Designing a minibinder for inosine triphosphate pyrophosphatase

The target is inosine triphosphate pyrophosphatase from Yarrowia lipolytica.

Target sequence: MSVVFVTGNAGKLRETNHILAPTGIELTSHKLDLEETQGTIEEVSIAKAKAAAKILNKPVLVEDTALGFAALKGLPGVYIKWFLDSLGHEGLNKMLAGFEDKSATAWCTFAYCGGPDEDVLLFQGTCEGTIVPPRGENNFGWNAVFEPKGYTETFAEMSEETKNAISHRFKALEKLKVFLAEKAEQSK

Starting binder sequence: MSEEEKEKMEALRNLVNALKALKKTKDPEKVILEAKEIIKNLKKNLAMIFVLSLKGQVKKSFEKKDKEAYERAKKLLEEIEKEVEKMR

All structures here are computed, so every effect on binding is a prediction rather than a measurement.

1. Problem: With the starting binder as the template, what does Leu12→Phe/Ile49→Asn, in helices 1 and 3, do? Solution: The ranking is about the same, and neither change is kept. The model cannot place either version reliably on the target, so there are no contacts to compare, and the separate effects of the two changes are unknown.

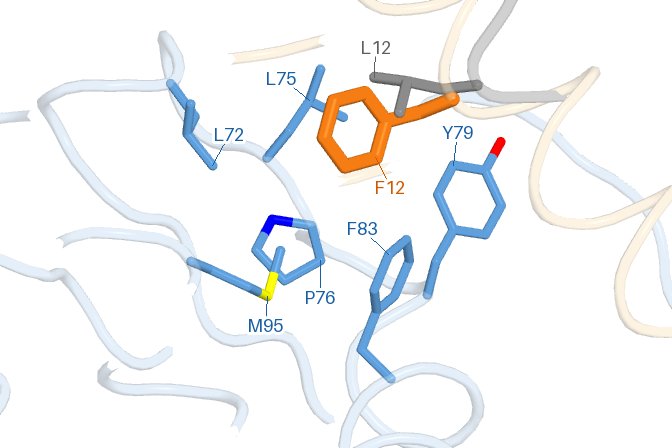
Leu12→Phe with target Leu72, Leu75, Pro76, Tyr79, Phe83 and Met95, showing the old side chain in gray, the new one in orange and target residues in blue. Only one of the repeated predictions is pictured each time, with dashes for its possible hydrogen bonds; the text counts only contacts that most of the models share.

2. Problem: How does Gly56→Leu in helix 3 fare? Solution: It ranks lower, so the template keeps Gly56. Leucine adds a bulky nonpolar side chain where there was none, but with the binder's placement uncertain before and after, contacts cannot explain the result.

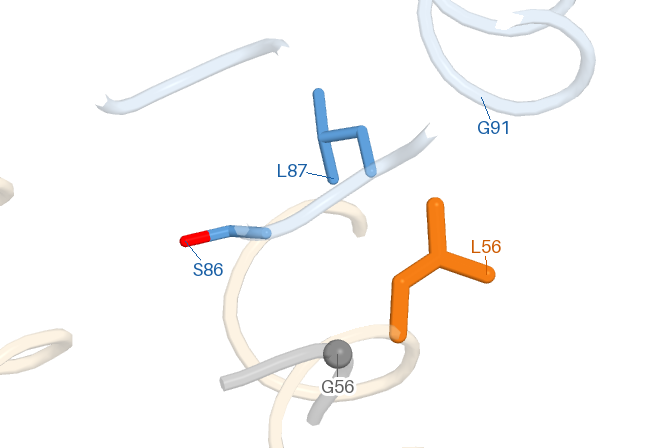
Gly56→Leu beside target Ser86, Leu87 and Gly91.

3. Problem: What follows from Met48→Tyr, also in helix 3? Solution: This is a predicted gain, and the variant becomes the template. The binder now takes a well-defined position on the target, yet Tyr48 makes no consistent contact with it. The benefit may be indirect, perhaps through the ring steadying the binder's own helices.

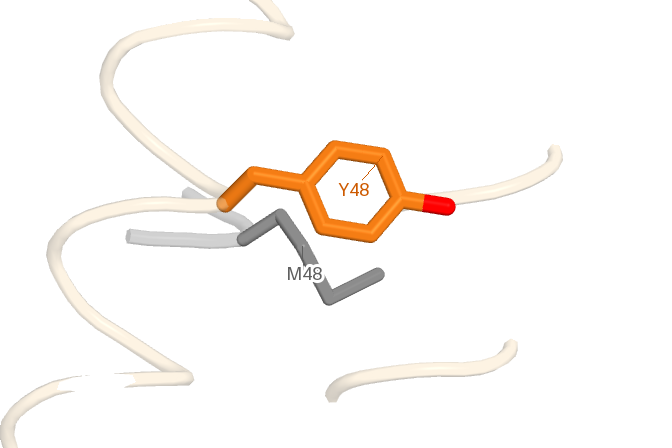
Met48→Tyr, with no target residue near enough to be drawn.

4. Problem: What happens with Val16→Trp in helix 1? Solution: Predicted binding is far weaker, and Val16 stays. The valine rests against target Tyr79 and Trp82, whereas the tryptophan variant has no reliable placement. A small branched side chain probably fits beside those rings where a large indole cannot.

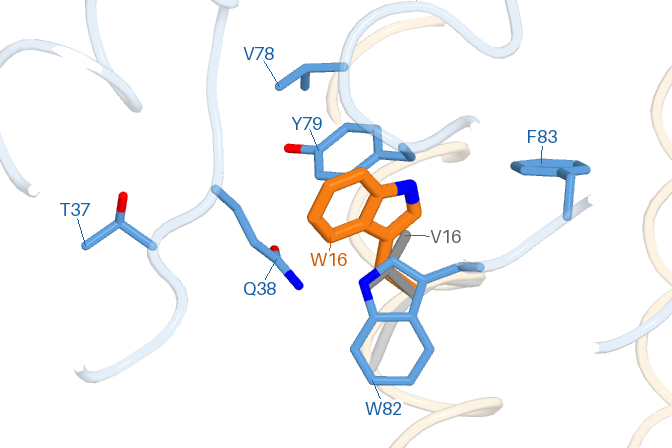
Val16→Trp, overlaid on the template's pose, with target Thr37, Gln38, Val78, Tyr79, Trp82 and Phe83.

5. Problem: What does Leu12→Phe do alone, on the template carrying Tyr48? Solution: It brings a large predicted gain and is carried forward. Leu12 touches target Leu75, Tyr79 and Phe83, while Phe12 meets Leu72, Leu75, Pro76, Phe83 and Met95, suggesting that the ring fills this hydrophobic patch more completely. Binder Glu5 also reaches target Lys73, and binder Ser53 reaches target Phe83. Trial 1 may have hidden the benefit because it included Asn49, lacked Tyr48, or both.

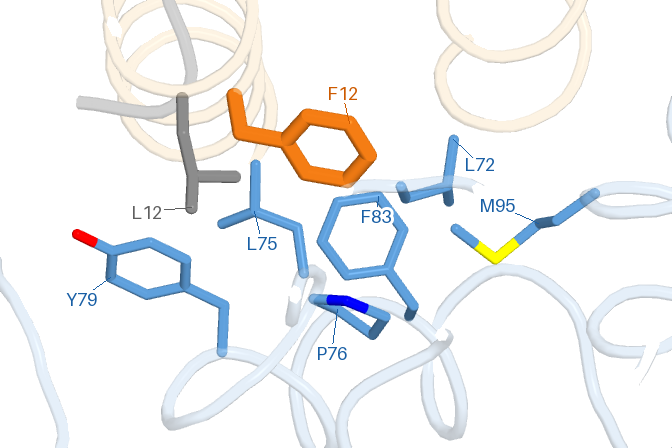
Leu12→Phe among target Leu72, Leu75, Pro76, Tyr79, Phe83 and Met95.

6. Problem: How does the design respond to Leu52→Ala in helix 3? Solution: By the model, it is far less likely to bind, so Leu52 remains. Leucine lies against target Leu87 and Lys94, but alanine only grazes Ser86 and Leu87, and binder Ser53 loses touch with target Phe83. A methyl group seems too short to seat helix 3 on this surface.

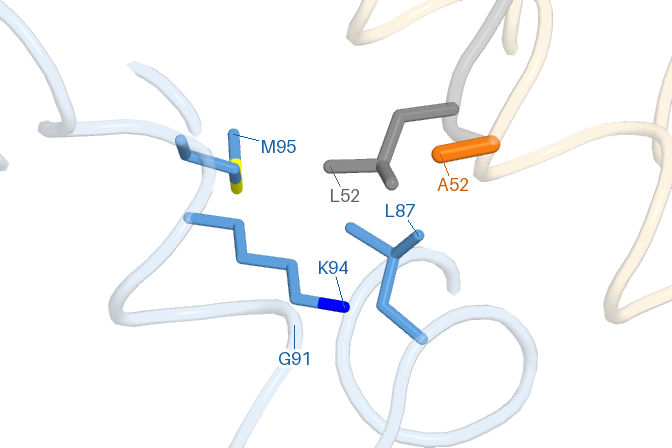
Leu52→Ala with target Leu87, Gly91, Lys94 and Met95.

7. Problem: What comes of reversing a charge in helix 1 with Glu5→Arg? Solution: Predicted binding is essentially unchanged, and the template keeps Glu5. Both side chains lie against target Lys73, and the variant adds a contact between binder Gln57 and target Ser86. Despite the neighboring lysine, a negative charge does not appear necessary here.

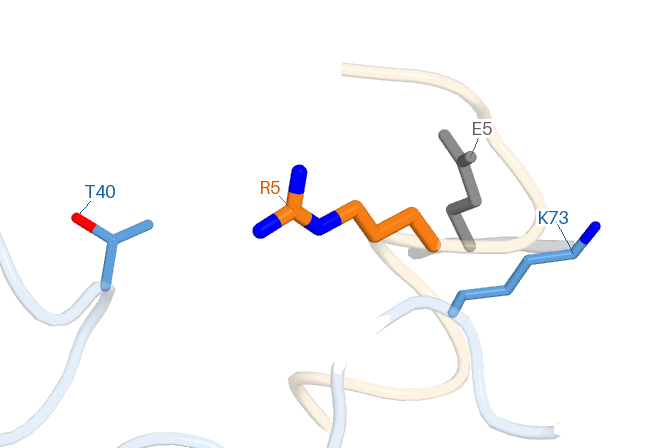
Glu5→Arg near target Thr40 and Lys73.

8. Problem: Where does Arg13→Asn in helix 1 rank? Solution: It ranks higher and joins the template. Arginine simply leans on target Gln38. Asparagine keeps that contact and adds a backbone hydrogen bond with Gln38 and a hydrogen bond to target Tyr79, which binder Phe12 now touches too. The short amide appears well suited to these polar groups beside the hydrophobic patch.

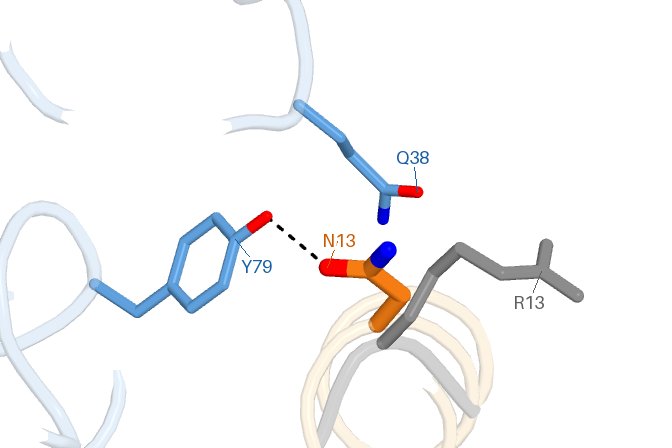
Arg13→Asn with target Gln38 and Tyr79.

9. Problem: What is the effect of Ser53→Ala in helix 3? Solution: The result is a predicted loss, so Ser53 is retained. Serine and alanine both touch target Phe83, so the contacts do not reveal why removing the hydroxyl matters.

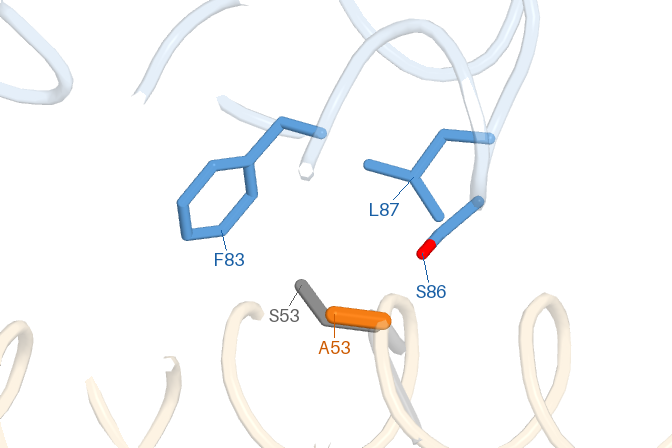
Ser53→Ala beside target Phe83, Ser86 and Leu87.

10. Problem: How does Asn13→Lys compare with the template? Solution: Predicted binding is weaker, and Asn13 stays. Lysine still touches target Gln38 but gives up the hydrogen bonds with Gln38 and Tyr79. It resembles the earlier arginine, which suggests that a long, positive side chain cannot reproduce asparagine's bonding geometry.

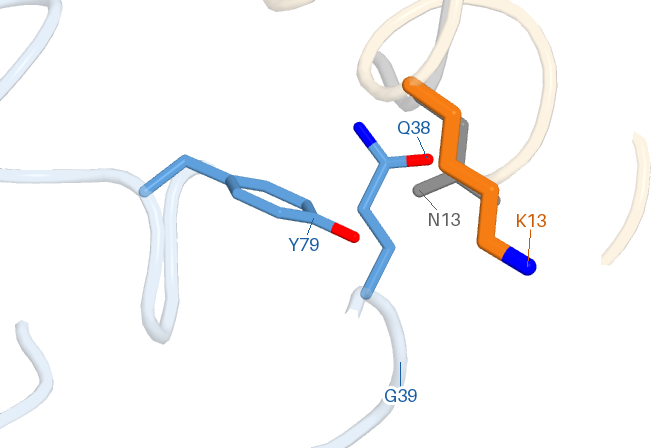
Asn13→Lys with target Gln38, Gly39 and Tyr79.

11. Problem: What happens when Glu5→Gln removes a charge from helix 1? Solution: The design ranks far lower and is set aside. Glu5 lies against target Lys73, but with glutamine the model no longer settles on a placement. Losing the negative charge is not a sufficient explanation, since arginine is tolerated, and the contacts offer no other.

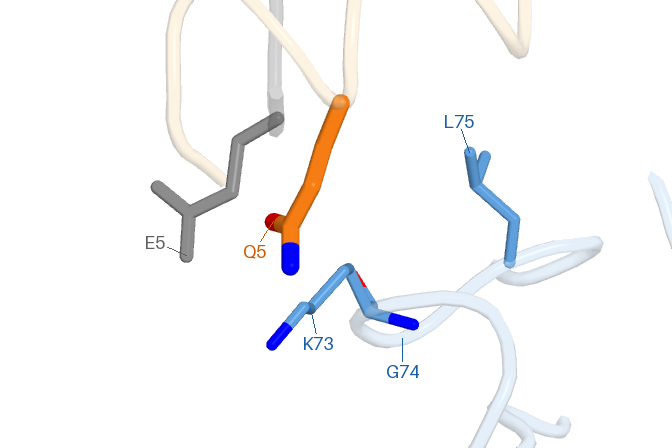
Glu5→Gln, overlaid on the template's pose, with target Lys73, Gly74 and Leu75.

12. Problem: What does Met9→Glu do in helix 1? Solution: It causes a large predicted loss, and the template keeps Met9. Methionine sits against target Leu75, which glutamate hardly reaches. Binder Lys8 also loses its contact with target Lys73, and target Gln38 loses both its backbone hydrogen bond with binder Asn13 and its hydrogen bond with binder Asn17. A carboxylate is probably a poor match for this nonpolar spot, unsettling the helix around it.

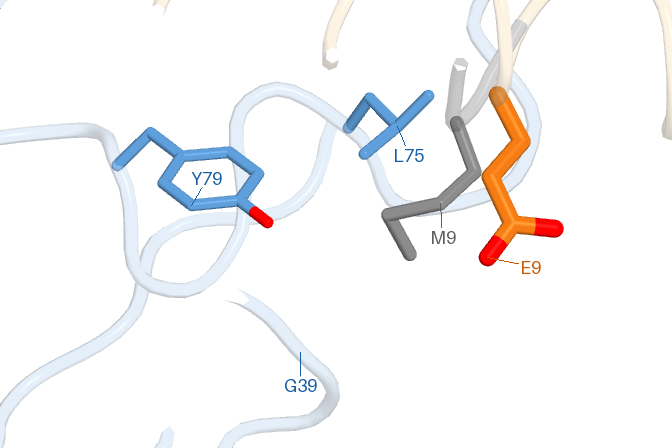
Met9→Glu near target Gly39, Leu75 and Tyr79.

13. Problem: How does the helix 1 pair Lys8→Tyr/Leu15→Ile fare? Solution: The variant is more likely to bind, by the model, and becomes the template. Tyr8 touches target Leu72 and Lys73 as lysine did, and Ile15 takes over leucine's contact with target Phe83. Meanwhile, binder Glu5 parts from target Lys73, and binder Ser53 from target Phe83. Tyrosine may relieve charge repulsion near Lys73, or isoleucine may fit more snugly, but neither change can be credited alone.

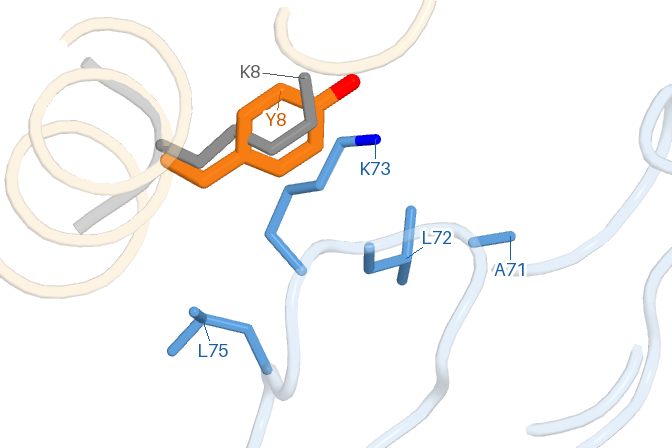
Lys8→Tyr with target Ala71, Leu72, Lys73 and Leu75.

14. Problem: What follows when Tyr8→Phe removes the ring's hydroxyl? Solution: The ranking holds about level, and Tyr8 stays. Either ring lies against target Leu72 and Lys73, so the hydroxyl seems to contribute little.

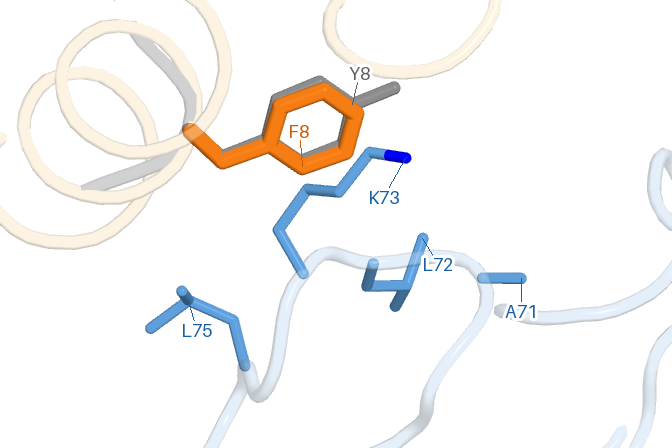
Tyr8→Phe with target Ala71, Leu72, Lys73 and Leu75.

15. Problem: What is the effect of Phe12→His in helix 1? Solution: Predicted binding is far weaker, so Phe12 remains. In the template it nestles among target Leu75, Pro76, Tyr79, Phe83 and Met95, while the histidine variant cannot be placed reliably. Together with leucine's showing, this suggests that the site needs both size and hydrophobicity, which the smaller, polar imidazole does not supply.

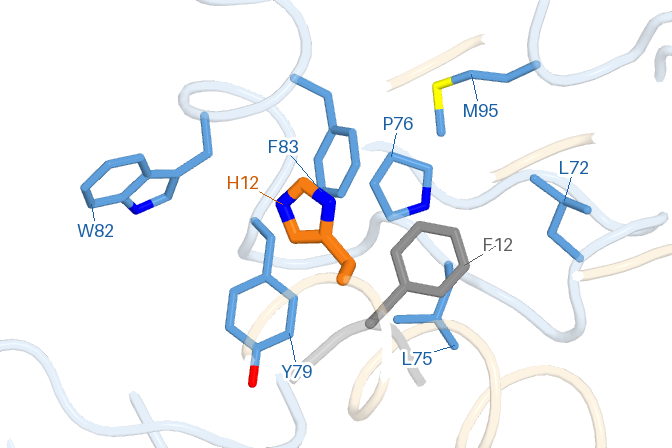
Phe12→His, overlaid on the template's pose, with target Leu72, Leu75, Pro76, Tyr79, Trp82, Phe83 and Met95.

The best design overall is the template from trial 13, which carries Lys8→Tyr/Leu12→Phe/Arg13→Asn/Leu15→Ile/Met48→Tyr. It ranks far higher than the start, and its interface is modeled with confidence.

Final binder sequence: MSEEEKEYMEAFNNIVNALKALKKTKDPEKVILEAKEIIKNLKKNLAYIFVLSLKGQVKKSFEKKDKEAYERAKKLLEEIEKEVEKMR

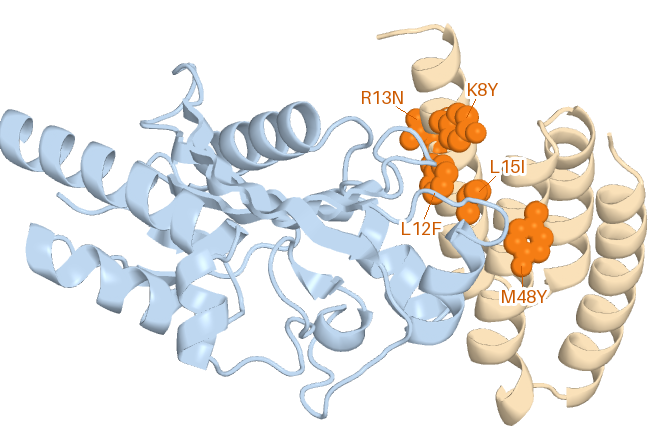
The whole final complex, with the target in pale blue, the binder in pale orange and the side chains that differ from the start as orange spheres.

The predictions favor a binder whose helix 1 covers the target's hydrophobic patch. They prefer phenylalanine at position 12, facing target Leu75, Pro76, Tyr79, Phe83 and Met95, and a compact valine at 16, against target Tyr79 and Trp82. Methionine suits position 9, which in the final complex lies on target Gly39 and Thr40. An aromatic ring at 8 is favored in combination with isoleucine at 15. At the patch's polar edge, asparagine at 13 supplies hydrogen bonds with target Gln38 and Tyr79.

On helix 3, the predictions favor leucine at 52 against target Leu87, Lys94 and Met95, along with serine at 53 and tyrosine at 48, whose benefits may be indirect. Other final contacts are not tested individually: binder Ile49 meets target Leu72 and Met95, binder Leu19, Lys20 and Lys23 lie against target Trp82, and binder Glu4 forms a salt bridge with target Lys73.

By the model, the binder changes most worth avoiding are tryptophan's bulk at 16, a polar ring at 12, a negative charge at 9, shortening to alanine at 52 and, for unclear reasons, glutamine at 5. Long, positive side chains at 13, alanine at 53 and, in the starting design, leucine at 56 are also disfavored.